# Substitutions in a minibinder against a Bacillales DNA adenine methylase

Target sequence: MSIPRILHYPGSKWSMAEWIISYMPEHTTYLEPFFGSGAVLFNKQPATLETVNDINGDVVNLFRVVRDNPEELAAAIRMTPYARDEYIASHQDATTDIEKARKFLVRCWQSIRVKTGSISGWKCRGTSDDAYRVKQWNDLPDKLHLVTERLKQVQIENRPALNVIGRYQREDVLIYADPPYMLATTERFMRTK

Starting binder sequence (63 residues): MKLKKKAKIIIPIYDDDDDDGKIDAILAVIYIYYDDDDGNTYILLKLVIKIGDKITTIYPLLR

Backbone model:
Amino acid sequence: MSIPRILHYPGSKWSMAEWIISYMPEHTTYLEPFFGSGAVLFNKQPATLETVNDINGDVVNLFRVVRDNPEELAAAIRMTPYARDEYIASHQDATTDIEKARKFLVRCWQSIRVKTGSISGWKCRGTSDDAYRVKQWNDLPDKLHLVTERLKQVQIENRPALNVIGRYQREDVLIYADPPYMLATTERFMRTK
Amino acid sequence: MKLKKKAKIIIPIYDDDDDDGKIDAILAVIYIYYDDDDGNTYILLKLVIKIGDKITTIYPLLR
Repeated sequence: MSIPRILHYPGSKWSMAEWIISYMPEHTTYLEPFFGSGAVLFNKQPATLETVNDINGDVVNLFRVVRDNPEELAAAIRMTPYARDEYIASHQDATTDIEKARKFLVRCWQSIRVKTGSISGWKCRGTSDDAYRVKQWNDLPDKLHLVTERLKQVQIENRPALNVIGRYQREDVLIYADPPYMLATTERFMRTK
Repeated sequence: MKLKKKAKIIIPIYDDDDDDGKIDAILAVIYIYYDDDDGNTYILLKLVIKIGDKITTIYPLLR
């Protein structure tokens, strides 16, 4: 059964995930230092030892809550409308990890544009595109358990990416690295020697 | 002597949905090997380039 996407997040590779995975060599240890929405992890077959990392504490908190407290989060989402007042309120501080996760999902699902570091306008104009997104929001609580089951064996870290990568010096590991602001360039490639 | 594979790193270094029909994506696949006998580290780089349905693979030589 495929693992559903539960987070809309910038730089996600959901449409490319199968293509990327097809180039993965055999591995027993797997590291994603820039987890984001988890597009690649959730589409690949599990490895024996799995670690994901993100510097964004909201991302890490969300997936820890999904792994550890899925029923409580599902209940909280079920009671959260797709609504302007809720979107505005989601930008206020939260006192619990569950509320942090719920508000983070609201900000990512109901924003016109998913951006880190800025507040975007609320996405709803009553058009047919909005109906689809509202339906996906309403269906979200029923999907969480699939993500929970996939994350059961996964270590979830919140450290600078280079610190996590450095832990695997001289280890046999597969690392999938998708850093958020990599410059896209076409570089000249040469055979030397 | 034998080279032991140390790490395999996959990096999506380019991802563009541009209408111009140029390169859609570039994926870097990096293999790192080390030799226990001399302590040296060797790197093999594989680039995968996607243009529409066409895929081209390049193995640039690196030191």

The site on the methylase comprises a strand (Val173 to Ala177), a helical surface (Lys13, Trp19, Ile20, Tyr23) and nearby loops. The binder's first strand pairs with the target strand through backbone hydrogen bonds, while its second and third strands cover the helical surface. All structures and binding outcomes here are computed, and none has been measured.

## Variant 1

Changing lysine 5 to leucine, isoleucine 10 to valine, threonine 57 to serine and proline 60 to alanine makes the binder a poorer predicted partner than the starting design. Of these, only Ile10 has steady contacts, with target Met24, Leu174 and Tyr176. The variant has no reliable pose, so the cause is unresolved.

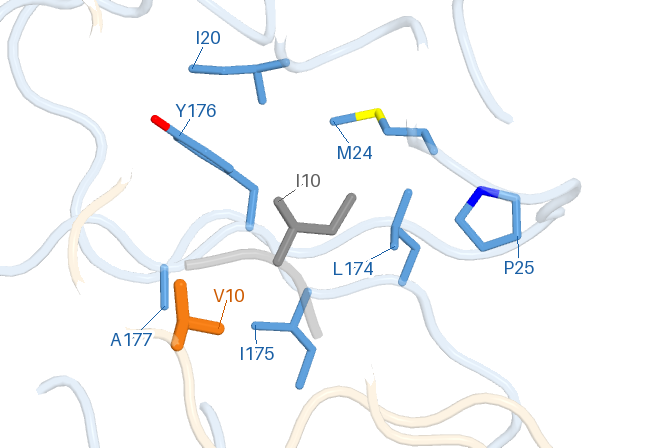
Isoleucine 10 to valine, overlaid on the earlier pose near target Met24, Leu174 and Tyr176, with the old side chain gray, the new orange and the target blue. Here and below, any dashes link polar atoms that lie close in one sampled model; the text follows the consensus of the predictions, so the two can differ.

## Variant 2

Changing valine 29 to isoleucine and proline 60 to isoleucine should weaken predicted binding. Val29 only grazes target Tyr23, and Pro60 has no steady contact. These contacts do not explain why the variant cannot be placed confidently.

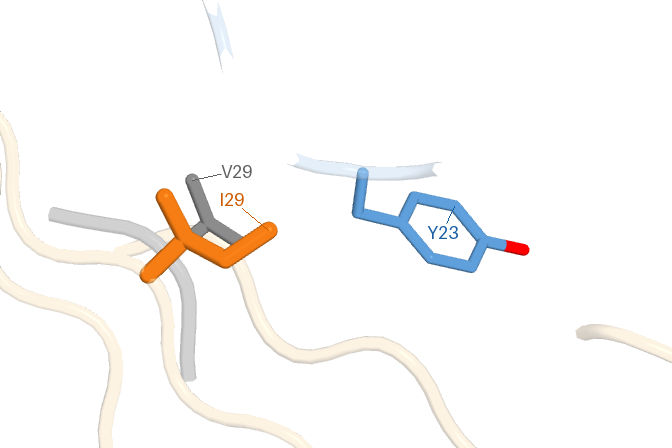
Valine 29 to isoleucine beside target Tyr23.

## Variant 3

With proline 12 to phenylalanine and leucine 27 to threonine, the modelled variant is seemingly a weaker binder. Its pose is uncertain. Pro12 originally nestles among target Lys13, Tyr176 and Asp178, where phenylalanine may be too large. Threonine offers less nonpolar surface than Leu27 to target Trp19, Ile20 and Tyr23.

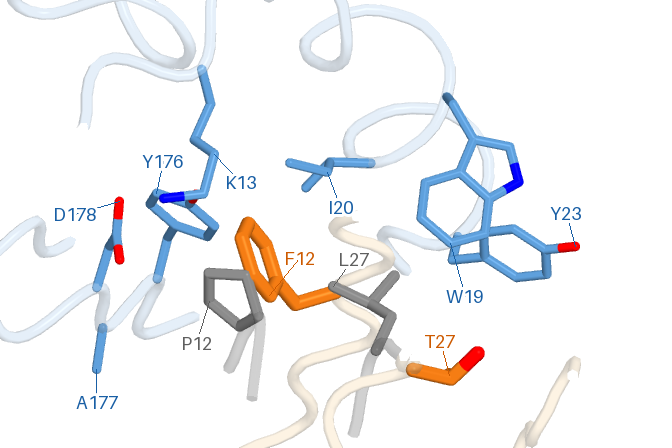
Proline 12 to phenylalanine and leucine 27 to threonine, overlaid on the earlier pose near target Trp19 and Tyr176.

## Variant 4

Changing lysine 8 to serine and aspartate 15 to glutamate places the variant above the starting design in the prediction. Ser8 gives up lysine's salt bridge to target Asp172 but keeps the backbone pairing with Val173 and Ile175. The longer Glu15 forms a salt bridge with target Lys13 and reaches Met16, which may outweigh that loss. This becomes the working design.

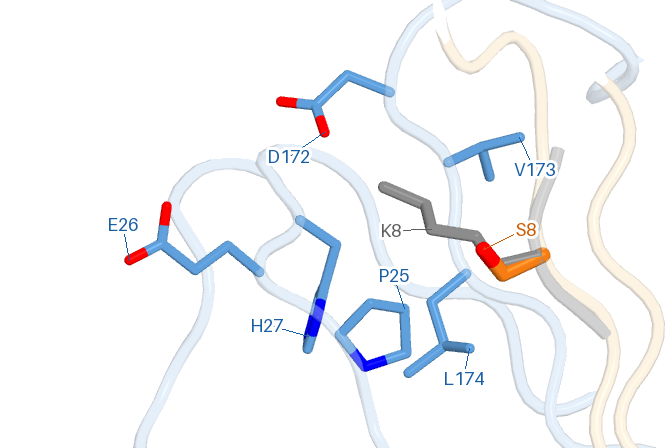
Lysine 8 to serine near target Pro25, Glu26 and Asp172.

## Variant 5

Changing lysine 5 to glutamate, alanine 7 to glycine, proline 12 to alanine and leucine 27 to arginine makes the binder a far poorer predicted partner. No dependable pose emerges. Plausibly, Glu5 is repelled by target Glu171 and Asp172, glycine loosens the pairing strand, or Arg27 brings charge onto the nonpolar patch around target Trp19.

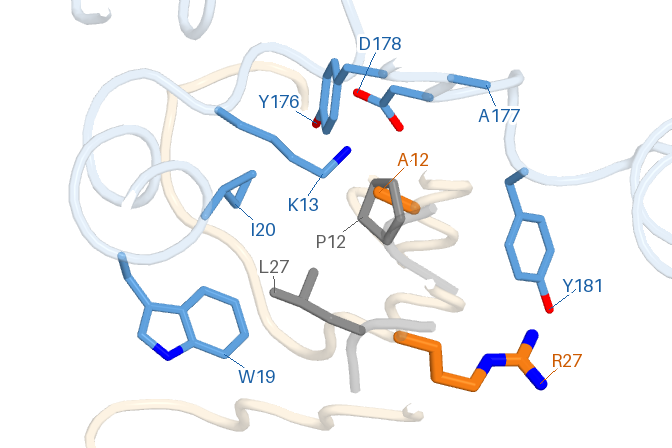
Proline 12 to alanine and leucine 27 to arginine near target Trp19, Ile20 and Tyr176.

## Variant 6

Changing aspartate 17 to isoleucine and isoleucine 55 to threonine should tighten predicted binding. Position 17 has no steady contact in either form, and position 55 brushes target Trp19 and Tyr23 in both, so the gain has no evident contact explanation. Both substitutions enter the working design.

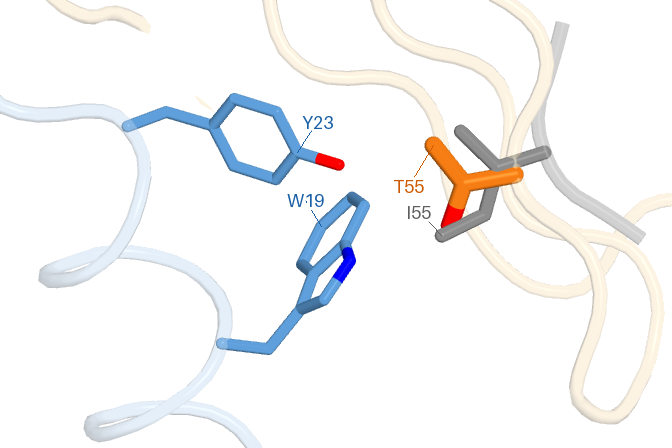
Isoleucine 55 to threonine beside target Trp19 and Tyr23.

## Variant 7

With isoleucine 11 to phenylalanine, leucine 27 to lysine, valine 48 to tryptophan and lysine 50 to tyrosine, the modelled variant is seemingly a much weaker binder. Its placement is unreliable. Binder positions 27, 48 and 50 all adjoin target Trp19, where added charge and bulky rings may be hard to accommodate.

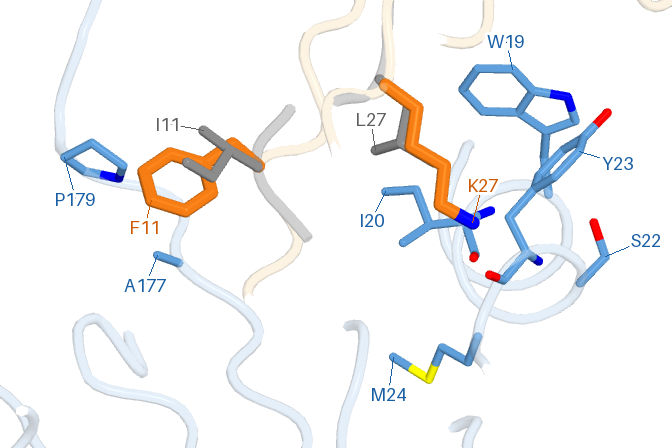
Isoleucine 11 to phenylalanine and leucine 27 to lysine, overlaid on the earlier pose near target Trp19, Tyr23 and Ala177.

## Variant 8

Changing glutamate 15 to arginine, alanine 25 to glycine, valine 48 to aspartate and lysine 50 to histidine places the prediction far below the working design. Without a trustworthy pose, the causes are inferred: Arg15 would face the like charge of target Lys13, and the other substitutions disturb the nonpolar cover over target Trp19.

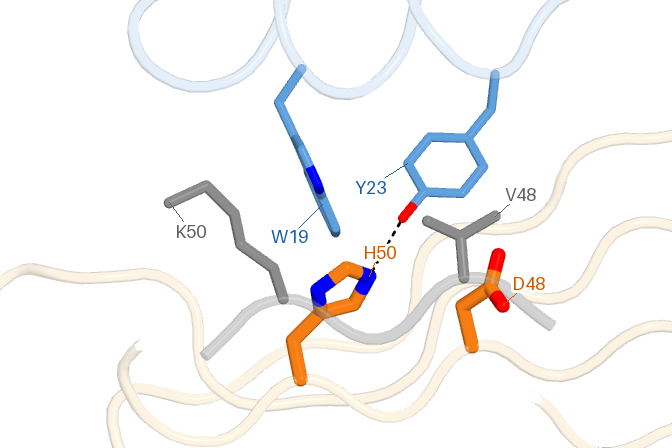
Lysine 50 to histidine and valine 48 to aspartate near target Trp19 and Tyr23.

## Variant 9

Changing isoleucine 10 to valine, isoleucine 13 to leucine, aspartate 16 to asparagine and valine 48 to leucine makes the binder a better predicted partner. Val10 loses target Met24 but retains Leu174, Tyr176 and the backbone pairing, so valine, also present in variant 1, can be accommodated. The larger Leu48 still rests against target Trp19 and Tyr23, while positions 13 and 16 have no steady contacts.

Elsewhere, binder Lys4 and Lys5 gain salt bridges to target Glu171 and Asp172, respectively. Binder Ile23 reaches target Met16, and Leu27 leaves target Tyr23. No single substitution can be credited, and all four join the working design.

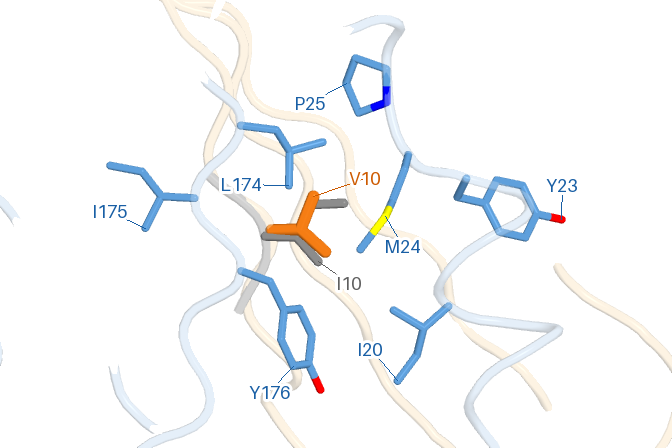
Isoleucine 10 to valine near target Met24, Leu174 and Tyr176.

## Variant 10

Changing glutamate 15 to aspartate and lysine 50 to arginine should weaken predicted binding. Arg50 keeps the contact with target Trp19. Asp15 still touches target Lys13 and Met16 but appears too short for the salt bridge. Binder Lys4 also loses its bridge to target Glu171, and Ile23 its contact with target Met16.

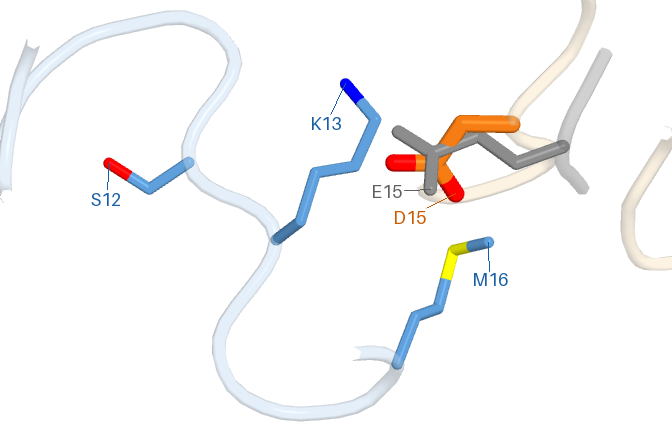
Glutamate 15 to aspartate near target Lys13 and Met16.

## Variant 11

With tyrosine 34 to glutamate and leucine 62 to phenylalanine, the modelled variant is seemingly no different as a binder. Neither position steadily contacts the target before or after. Target Met16 exchanges binder Ile23 and Ala25 for Lys50, and the working design is kept.

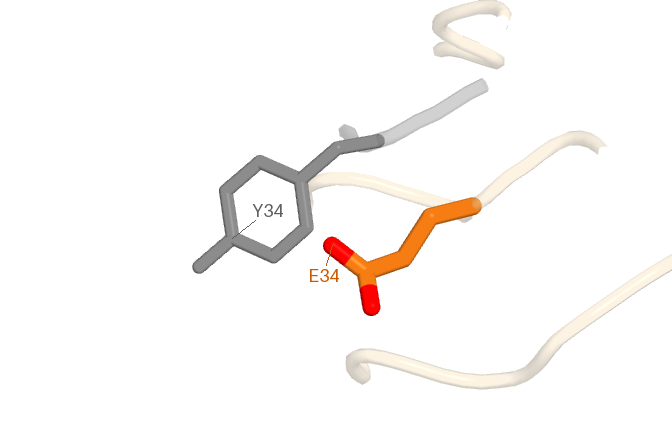
Tyrosine 34 to glutamate, with no target residue close enough to draw.

## Variant 12

Changing proline 12 to histidine, isoleucine 23 to tyrosine, valine 29 to phenylalanine and tyrosine 31 to leucine places the prediction far below the working design. No convincing pose results. All four positions contact the target beforehand, and the new rings may crowd target Tyr176, Met16 and Pro25.

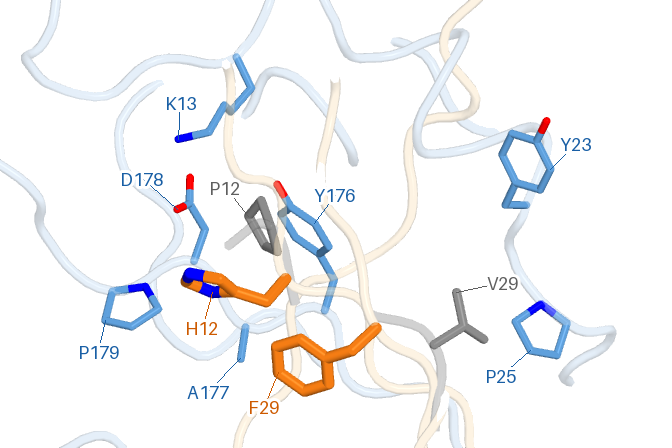
Proline 12 to histidine and valine 29 to phenylalanine, overlaid on the earlier pose near target Pro25 and Tyr176.

## Variant 13

Changing alanine 7 to methionine and tyrosine 34 to glutamate leaves the binder a roughly equivalent predicted partner. Met7 lies against target Val173 and Ile175, where alanine only skims Val173, and Glu34 makes no steady contact. Binder Glu15 loses its bridge to target Lys13, perhaps offsetting the added packing. Neither substitution is kept.

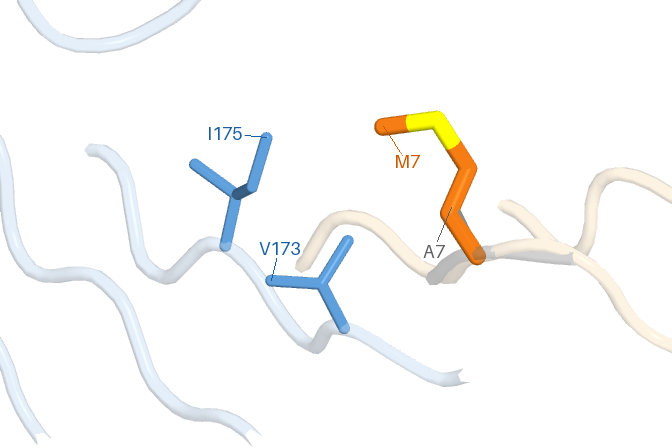
Alanine 7 to methionine beside target Val173 and Ile175.

## Variant 14

Changing alanine 7 to aspartate, glutamate 15 to leucine, asparagine 16 to tryptophan and lysine 50 to leucine should greatly weaken predicted binding. The pose is unresolved. Leu15 cannot form a salt bridge with target Lys13, and Asp7 would put charge beside nonpolar target Val173; either may contribute.

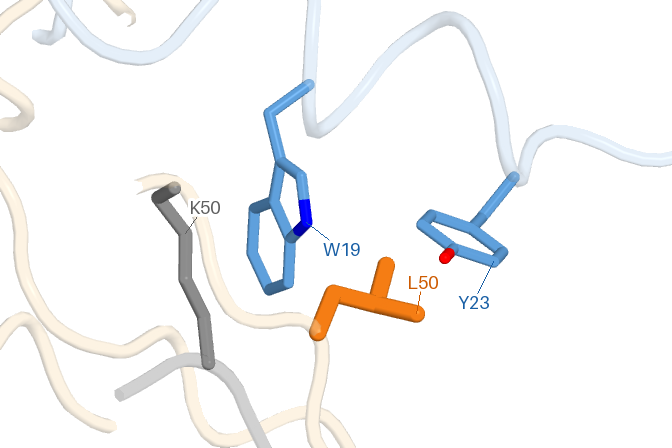
Lysine 50 to leucine, overlaid on the earlier pose near target Trp19 and Tyr23.

## Variant 15

With isoleucine 9 to glutamate and glutamate 15 to aspartate, the modelled variant is seemingly a much weaker binder. It cannot be positioned reliably. Because variant 10 retains a pose with Asp15, suspicion falls on Glu9, which replaces a nonpolar contact against target Ile175 with a charge.

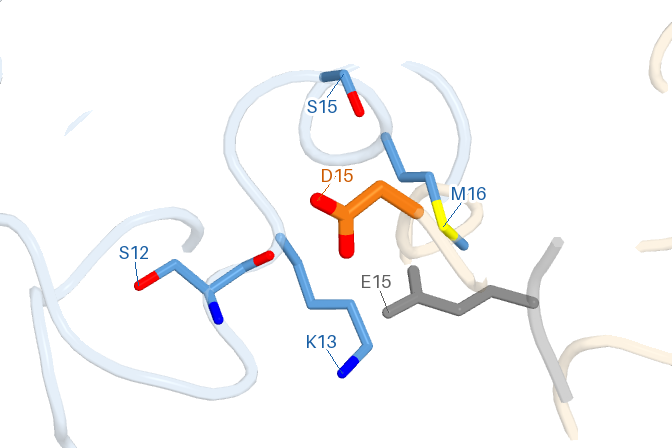
Glutamate 15 to aspartate, overlaid on the earlier pose near target Lys13 and Met16.

## Variant 16

Changing glutamate 15 to threonine and leucine 48 to isoleucine places the prediction below the working design. Ile48 preserves the contacts with target Trp19 and Tyr23. The short, neutral Thr15 still touches target Lys13 but loses the salt bridge and Met16, a plausible cause. Binder Lys4 also loses its bridge to target Glu171.

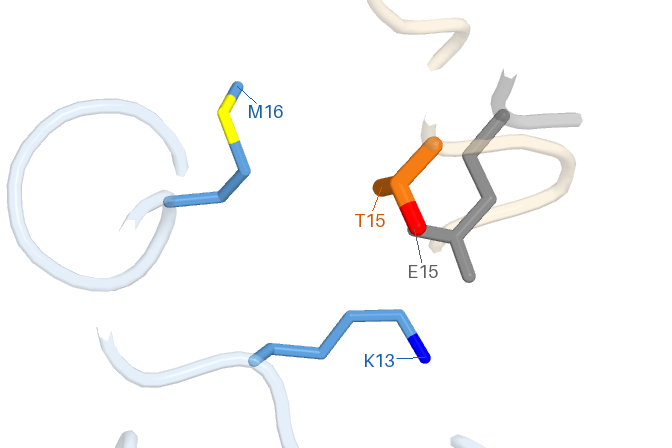
Glutamate 15 to threonine near target Lys13 and Met16.

## Final design

Variant 9, which also carries the substitutions of variants 4 and 6, is the best overall. It is predicted to bind far better than the starting design, with a confidently modelled interface.

Final sequence: MKLKKKASIVIPLYENIDDDGKIDAILAVIYIYYDDDDGNTYILLKLLIKIGDKTTTIYPLLR

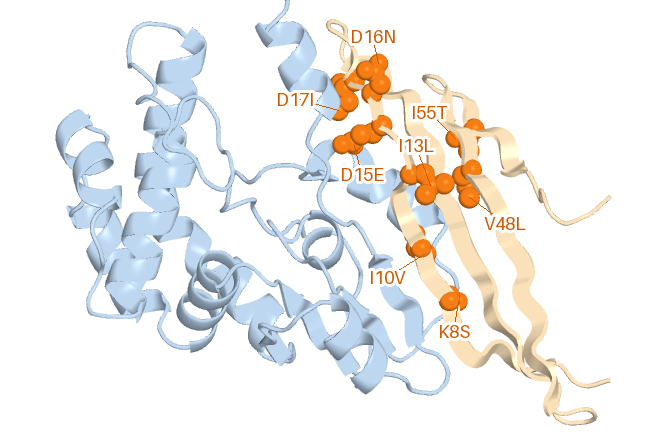
The final complex, with the target pale blue, the binder pale orange and side chains that differ from the start as orange spheres.

## What the predictions favor

The predictions favor a binder strand paired with target Asp172 to Ala177, with nonpolar Ile9 and Val10 against target Leu174 to Tyr176 and a compact proline at binder position 12. Serine suffices at position 8. Complementary charges flank this strand: binder Lys4 and Lys5 meet target Glu171 and Asp172, and a long acidic side chain at binder position 15 reaches target Lys13.

Over the target's helical surface, the favored binder side chains are small or medium and aliphatic at positions 23, 25, 27 and 48. Binder Lys50 and Thr55 also meet target Trp19, the threonine through a hydrogen bond in the final model, while binder Val29 and Tyr31 cover target Pro25.

The predictions argue against charge at binder positions 9, 27 and 48, new aromatic rings at closely fitted positions, and replacement of Pro12 or Glu15. These cautions are inferences, since every variant combines several substitutions.